Substitutions at the interface of a nanobody with a Synechococcales gibberellin regulated protein

The target is a gibberellin regulated protein from Synechococcales, or possibly one domain of it: MNRLTLVLVLLAAGCLASGTARAQDYDMFPSKAAAEQRAKELKCSGVFAMGKDWMPCQNFEAYQKAVSKEK

The starting binder is a nanobody (VHH): EVQLVESGGGLVQPGGSLTLSCAASGFTYIVLLSAWYRQAPGKKRELVAYIFDDGTIWYMDSVKGRFTISRDNAKNSVYLQMNSLRAEDTAVYYCAKLVVVEDGGRTIARMYWGQGTLVTVSS

Predicted starting complex, target first:
Amino acid sequence: MNRLTLVLVLLAAGCLASGTARAQDYDMFPSKAAAEQRAKELKCSGVFAMGKDWMPCQNFEAYQKAVSKEK
Amino acid sequence: EVQLVESGGGLVQPGGSLTLSCAASGFTYIVLLSAWYRQAPGKKRELVAYIFDDGTIWYMDSVKGRFTISRDNAKNSVYLQMNSLRAEDTAVYYCAKLVVVEDGGRTIARMYWGQGTLVTVSS
Repeated sequence: MNRLTLVLVLLAAGCLASGTARAQDYDMFPSKAAAEQRAKELKCSGVFAMGKDWMPCQNFEAYQKAVSKEK
Repeated sequence: EVQLVESGGGLVQPGGSLTLSCAASGFTYIVLLSAWYRQAPGKKRELVAYIFDDGTIWYMDSVKGRFTISRDNAKNSVYLQMNSLRAEDTAVYYCAKLVVVEDGGRTIARMYWGQGTLVTVSS
């Protein structure tokens, strides 16, 4: 008879976590038209410039709200 | 390895002030914007303020005139000066930075987040 209890290791292993940053990738497009198409999929309107590229929605706040719904 | 570490949170009385700091390390990327978010108990996380790489600044309406975002590019740091604090400002405050990342010949926008610092405004 056996009791394989090794799985417990997953529990609190990361307890001493440092300030490691979490990351999320966002859409950026070289063309305005591509960003506009993405905005339609996200159900927001407009596009805005980000560096040399374009992002969907009217502004960054609107984009973040729209993307968070997609998960 | 990229790290964002917030500091400066604490317990403060209404009308008081706090300065939040965000130290970034491991960044070799071009930073497109730096931001502060907050999440109050039982509420969704909300964008408080941001500053673009060109210096353009935005604030949410409820903090305008009370909060000031600033940065020190030499120290790779961003700050949030919070004055005239109210109970409604009680939240965990998060630093975030959006950067340009090149991956296999592609350019990506990547947002990094810190762990947060608690601000409690209570008498």

Residues are numbered sequentially along each chain, without an antibody scheme. All structures and binding outcomes here are computed from models of the complex rather than measured.

The site has an extended strand, a hydrophobic patch and a helix. Binder residues Ala109 and Met111 of CDR3, with framework Trp113, form backbone hydrogen bonds to the target strand at Tyr26, Gln24 and Arg22, respectively. Binder Leu32, Leu33, Phe52 and Leu98 cover the patch formed by target Tyr26, Met28, Met50 and Phe60. Binder Tyr37, Leu47 and Trp58 meet the helix at target Glu61 and Gln64. Each variant is made from the running best, initially the starting binder, and compared with it.

Ala109→Phe in CDR3 reduces predicted binding. The alanine pairs its backbone with target Tyr26 and rests against target Met28. The variant cannot be placed reliably on the target, so its contacts are unknown, but an aromatic ring may be too bulky this close to the paired strands.

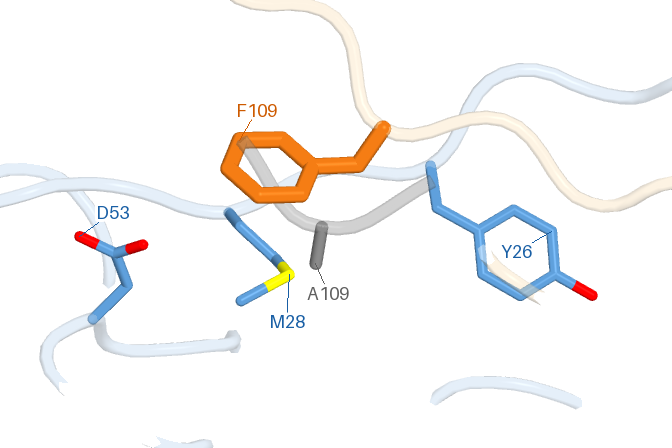
Ala109→Phe is shown with the old side chain in gray, the new one in orange, and target Tyr26, Met28 and Asp53 in blue. Dashes in these pictures mark polar contacts in a single prediction; some don't hold up in repeat predictions, and the text doesn't count them.

Asp53→Ser in the binder's CDR2 leaves predicted binding essentially unchanged. Neither side chain has a lasting contact with the target, which probably explains why removing the charge matters little. Elsewhere, binder Phe52 reaches target Phe60 while binder Leu47 leaves target Glu61. The starting binder is retained.

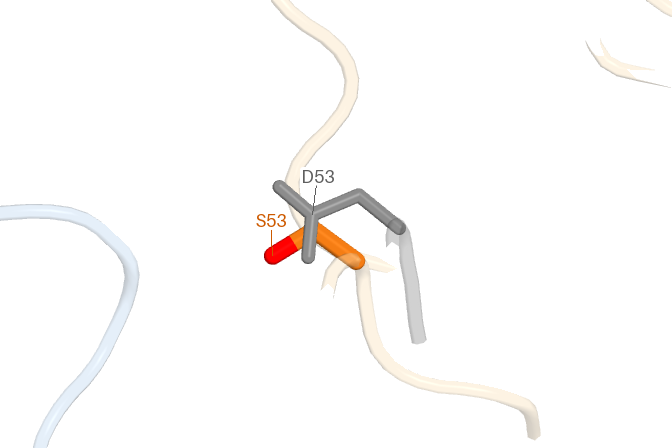
Binder Asp53→Ser is shown with no target residue near enough to draw.

Together, Ala109→Ile and Tyr112→Asp in CDR3 produce a large predicted loss. The first puts a branched side chain where alanine meets target Met28, and the second puts a carboxylate in place of a ring that lies over target Ala21 and Ala23. No dependable arrangement of the complex emerges. Crowding and lost nonpolar contact are both plausible causes, and their effects cannot be separated.

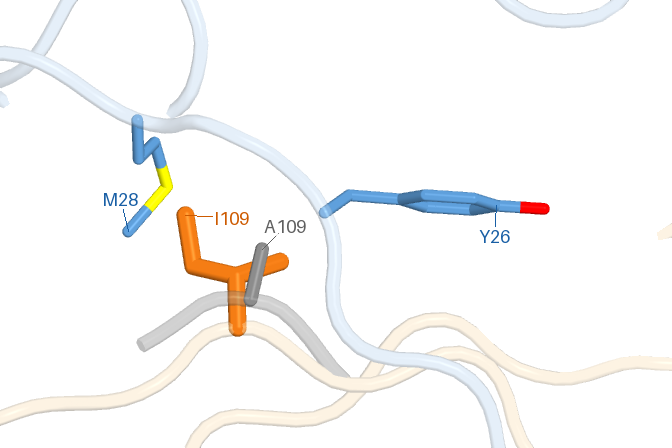
Ala109→Ile is shown beside target Tyr26 and Met28, with the variant superimposed on the earlier design's pose.

With Met111→Leu in CDR3, computed binding goes up. Leucine keeps the backbone hydrogen bond to target Gln24 and the contact with target Tyr26, although it gives up methionine's contact with target Phe60. Nearby, binder Arg110 and Trp113 gain packing against target Asp25 and Ala23, respectively. The shorter, less flexible side chain may let the paired strands settle together more closely. This variant becomes the running best.

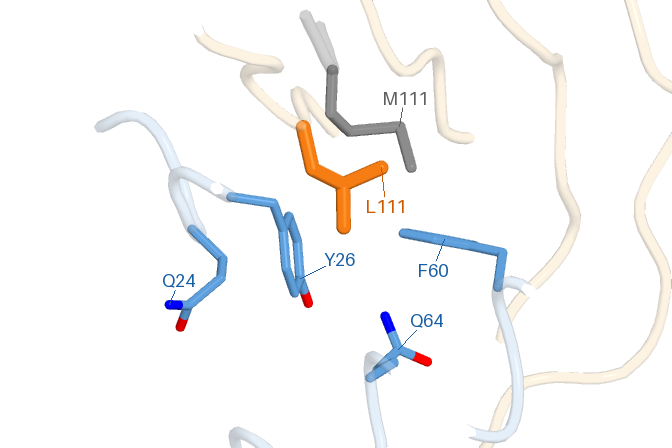
Met111→Leu is shown among target Gln24, Tyr26, Phe60 and Gln64.

At the neighboring position, Arg110→Asn is predicted to be very harmful. Arginine lies against target Asp25 and forms a salt bridge with it, whereas the short, neutral asparagine offers only a hydrogen bond. A polar amide is costly to remove from water, and that bond may not repay the cost.

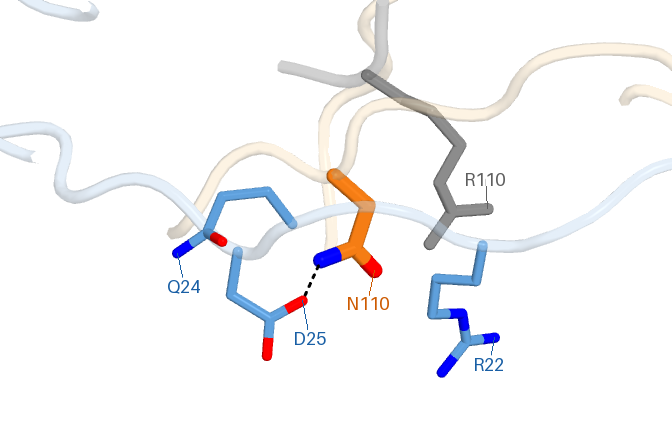
Arg110→Asn is shown with target Arg22, Gln24 and Asp25.

Thr28→Ser in CDR1 makes no appreciable difference to computed binding. The substitution removes a methyl group from a position that engages the target consistently in neither model. It is not carried forward.

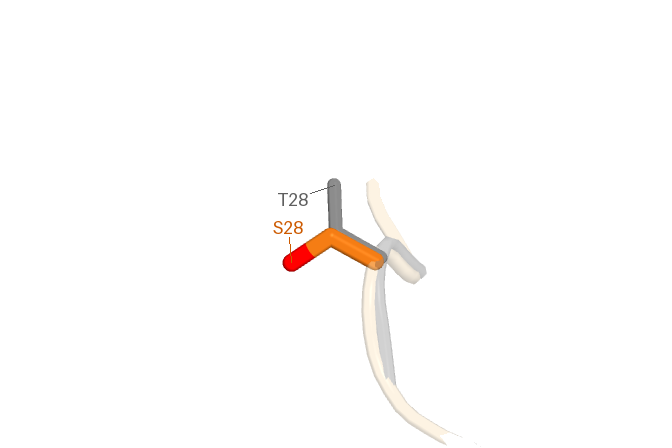
Thr28→Ser is shown with the old binder superimposed on the new pose and no target residue close enough to draw.

Val100→Arg in CDR3 brings a predicted gain. Valine contacts only target Met28. Arginine preserves that contact and extends to target Asp53 to form a salt bridge, which appears to outweigh the nearby positive charge of target Lys52. Binder Thr107 also meets target Pro30, while binder Arg110 loses its packing against target Asp25 but keeps the charge pair. The running best now carries Arg100 and Leu111.

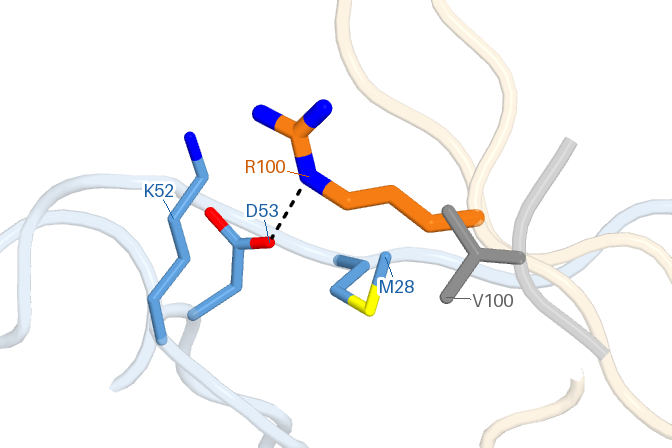
Val100→Arg is shown near target Met28, Lys52 and Asp53.

When Tyr50→Phe in CDR2 is combined with Arg100→Ser, computed binding goes down. Either ring at binder position 50 sits against target Phe60, but serine loses the salt bridge to target Asp53 and only grazes target Met28. The contacts make position 100 the likelier cause, though a cost from removing the tyrosine hydroxyl cannot be excluded.

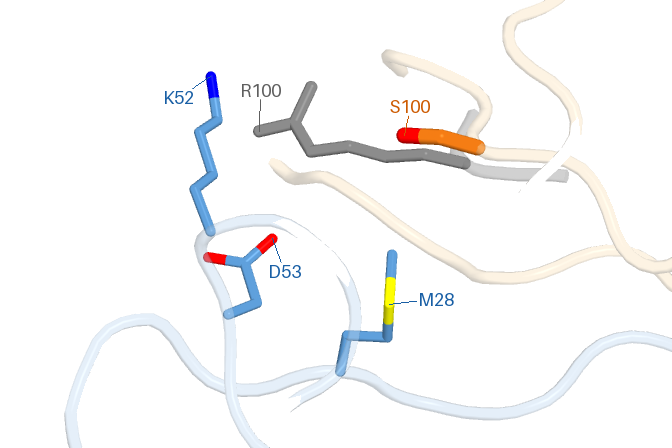
Arg100→Ser is shown with target Met28, Lys52 and Asp53.

Arg110→Asn, now made in the binder carrying Arg100, again reduces predicted binding sharply. A hydrogen bond replaces the salt bridge to target Asp25, and the contact with target Ala23 disappears. The added charge pair at binder position 100 evidently does not make asparagine acceptable here.

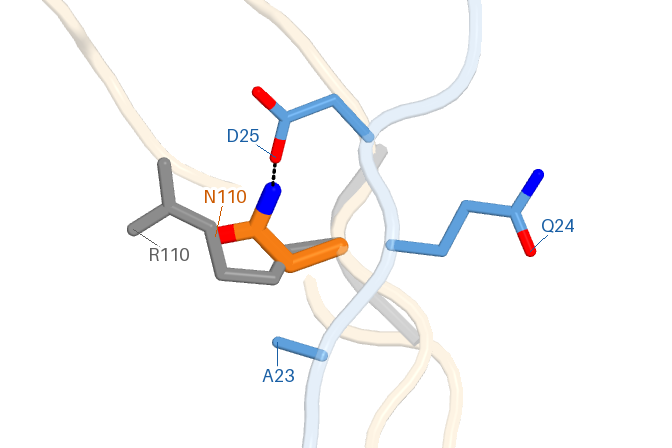
Arg110→Asn is shown beside target Ala23, Gln24 and Asp25.

Pairing Arg100→Tyr with Arg110→Asn gives a large predicted loss. Tyrosine stays against target Met28 and hydrogen bonds to target Lys52, while asparagine contacts target Arg22 and hydrogen bonds to target Asp25. The salt bridges to target Asp53 and Asp25 are both gone. Because Asn110 alone is already very harmful in the predictions, this variant says little about Tyr100.

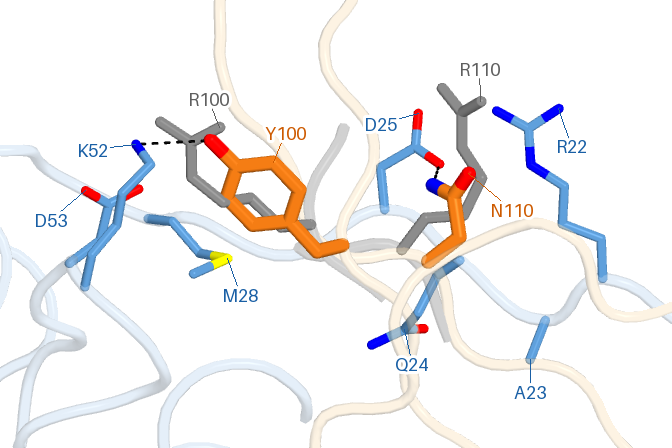
Arg100→Tyr and Arg110→Asn are shown with target Arg22 through Asp25, Met28, Lys52 and Asp53.

Predicted binding is reduced by Arg110→Met. Methionine maintains the contact with target Ala23, much as the aliphatic part of arginine might, but cannot pair with the charge of target Asp25. The loss is smaller than with asparagine, suggesting that a nonpolar group suits this position better than a short amide. Arg110 stays.

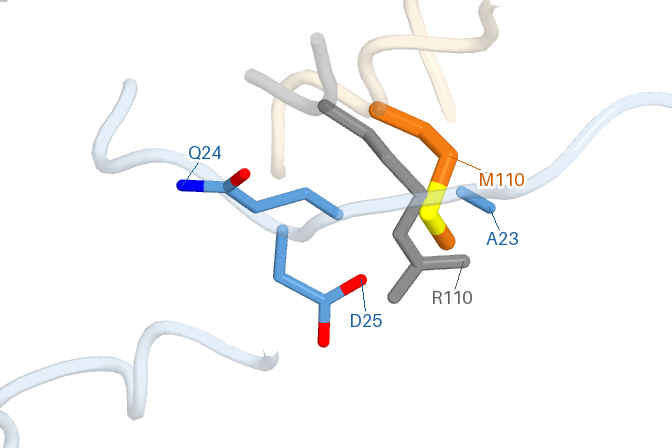
Arg110→Met is shown alongside target Ala23, Gln24 and Asp25.

The combination of Trp58→Tyr in CDR2 and Ala109→Gly is predicted to be harmless, with no clear gain. Tyrosine exchanges packing against target Glu61 for a hydrogen bond to it. Glycine gives up alanine's packing against target Tyr26 and Met28 yet keeps the backbone bond to Tyr26, which suggests that the main chain does the essential work here. The running best remains as it was.

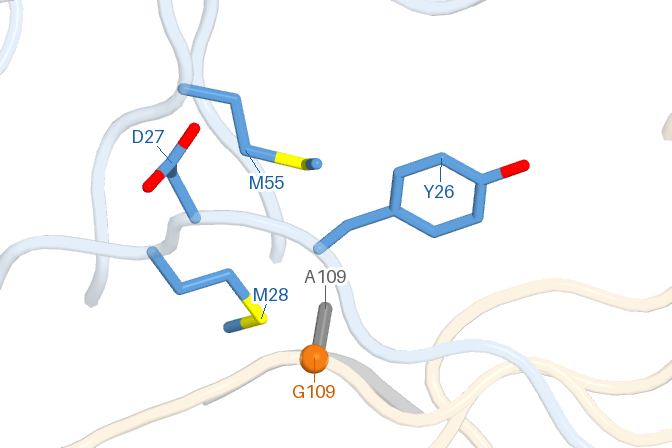
Ala109→Gly is shown with target Tyr26, Asp27, Met28 and Met55.

With Phe52→Leu in CDR2 and Leu111→Arg, computed binding holds about level. Leucine at position 52 retains the ring's contact with target Met50 but not the one with target Phe48. Arg111 preserves the strand pairing and adds hydrogen bonds to target Gln24, Tyr26 and Gln64. These may be offset by the cost of burying a charge, or by the loss of bonds from the binder's N-terminus to target Thr20 and Ala21. Neither substitution is kept.

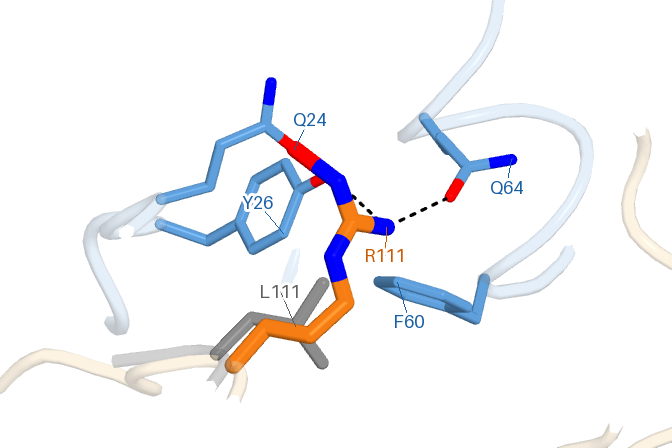
Leu111→Arg is shown among target Gln24, Tyr26, Phe60 and Gln64.

Ile108→Ser in CDR3 leaves predicted binding about the same. Isoleucine leans on target Asp25, whereas serine makes only glancing contact with target Asp25, Tyr26 and Met28. A hydrophobic side chain beside a carboxylate probably contributes little, so little is lost by shortening it. The running best keeps Ile108.

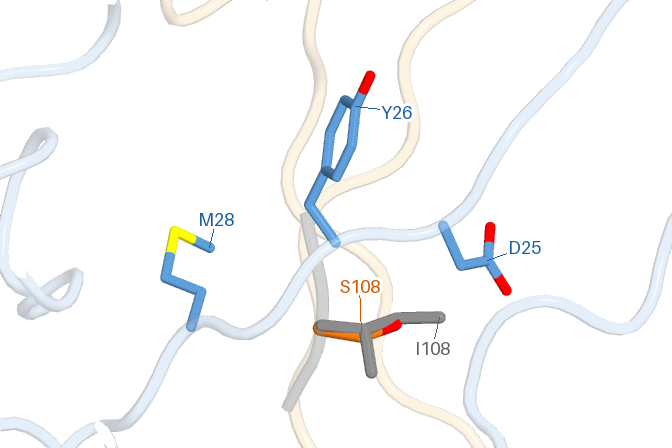
Ile108→Ser is shown near target Asp25, Tyr26 and Met28, with the old binder superimposed on the new pose.

Phe52→Met together with the reversion Leu111→Met has no clear effect on predicted binding. Met52 touches target Phe48 and Met50 as phenylalanine does, and Met111 regains target Phe60. Since leucine is favored at position 111 when changed alone, Met52 may be compensating, or that preference may depend on the surrounding sequence. This pair is not adopted.

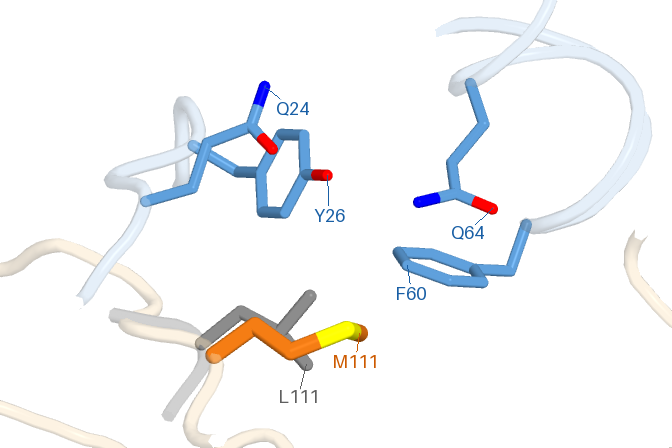
Leu111→Met is shown with target Gln24, Tyr26, Phe60 and Gln64.

Arg100→Lys is predicted to be neutral. Lysine reproduces both the contact with target Met28 and the salt bridge to target Asp53. This supports the inference that the position favors a long side chain with a positive tip, whether amine or guanidinium. Arg100 is retained.

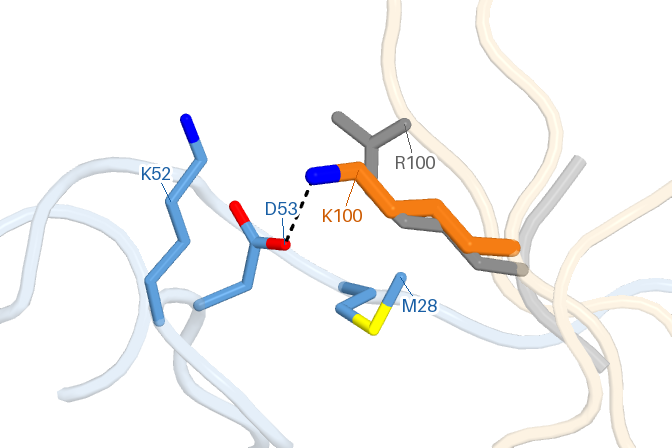
Arg100→Lys is shown beside target Met28, Lys52 and Asp53.

After Arg110→Ala, predicted binding is roughly unchanged. The salt bridge to target Asp25 is lost, and alanine contacts target Arg22 instead of Ala23. Other contacts shift too, with new hydrogen bonds from the backbones of binder Leu111 and Leu4 to target Ala23 and Thr20, respectively. The salt bridge therefore appears dispensable, perhaps because a very small residue allows an adjustment that asparagine and methionine do not. The running best still carries Arg110.

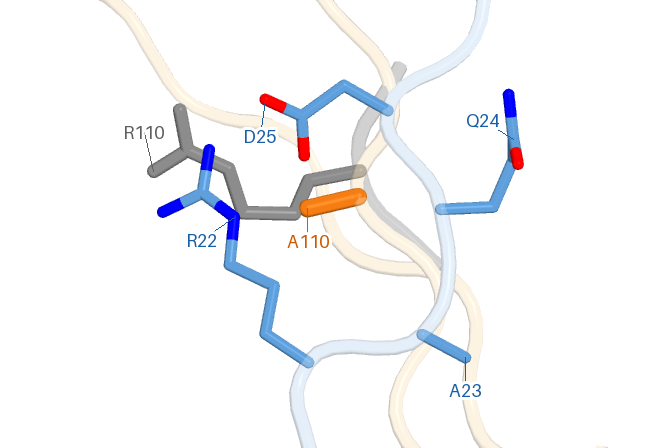
Arg110→Ala is shown with target Arg22, Ala23, Gln24 and Asp25.

Phe52→Glu combined with Ala109→Gly improves predicted binding. Glutamate stays against target Met50 but loses target Phe48 and forms no salt bridge, while glycine keeps only the backbone bond to target Tyr26. Elsewhere, binder Leu33 reaches target Met50, and binder Tyr50 contacts target Glu61 and hydrogen bonds to the backbone of target Phe60. These same additions appear in the neutral variants carrying Leu52 or Met52, so the contacts do not explain the gain. Neither substitution is tested alone, and both are carried forward.

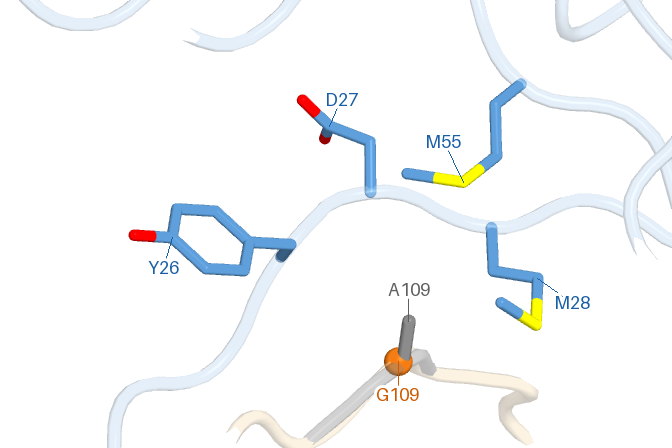
Ala109→Gly is shown near target Tyr26, Asp27, Met28 and Met55.

The best design overall carries Phe52→Glu, Val100→Arg, Ala109→Gly and Met111→Leu. Its predicted binding is greatly improved over the starting binder, and its interface is modeled with confidence.

Its sequence is: EVQLVESGGGLVQPGGSLTLSCAASGFTYIVLLSAWYRQAPGKKRELVAYIEDDGTIWYMDSVKGRFTISRDNAKNSVYLQMNSLRAEDTAVYYCAKLVRVEDGGRTIGRLYWGQGTLVTVSS

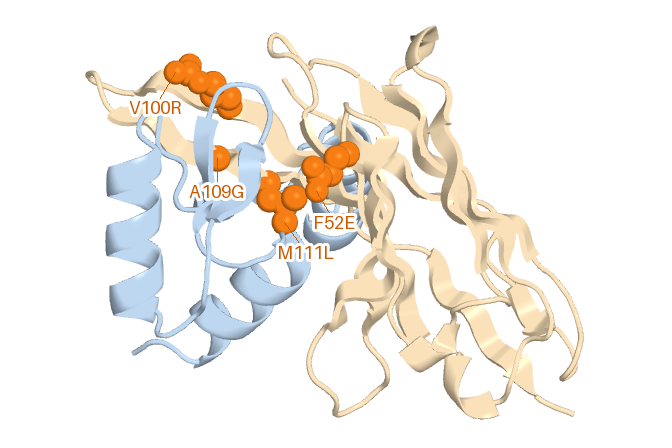
The whole final complex is shown with the target in pale blue, the binder in pale orange, and the side chains that differ from the start as orange spheres.

The predictions favor a binder that pairs the backbone of positions 109, 111 and 113 with the target strand from Arg22 to Tyr26. Position 109 is best kept small, as alanine or glycine. Leucine is favored at 111 against target Tyr26, although methionine and arginine are tolerated alongside changes at 52. Position 100 favors arginine or lysine, long enough to lie across target Met28 and pair with target Asp53. Position 110 suits arginine opposite target Asp25, with alanine a tolerated alternative.

Around this strand pairing, the favored models keep binder Leu32, Leu33, Tyr50 and Leu98 over target Met28, Met50 and Phe60, though the leucines are untested. Binder position 52 accepts several side chains that stay against target Met50, and serine at binder position 28, 53 or 108 makes little difference. The predictions argue against bulk at 109 and against methionine or, especially, asparagine at 110. Serine or tyrosine at 100 and aspartate at 112 also warrant caution, although each appears only in combination with another substitution.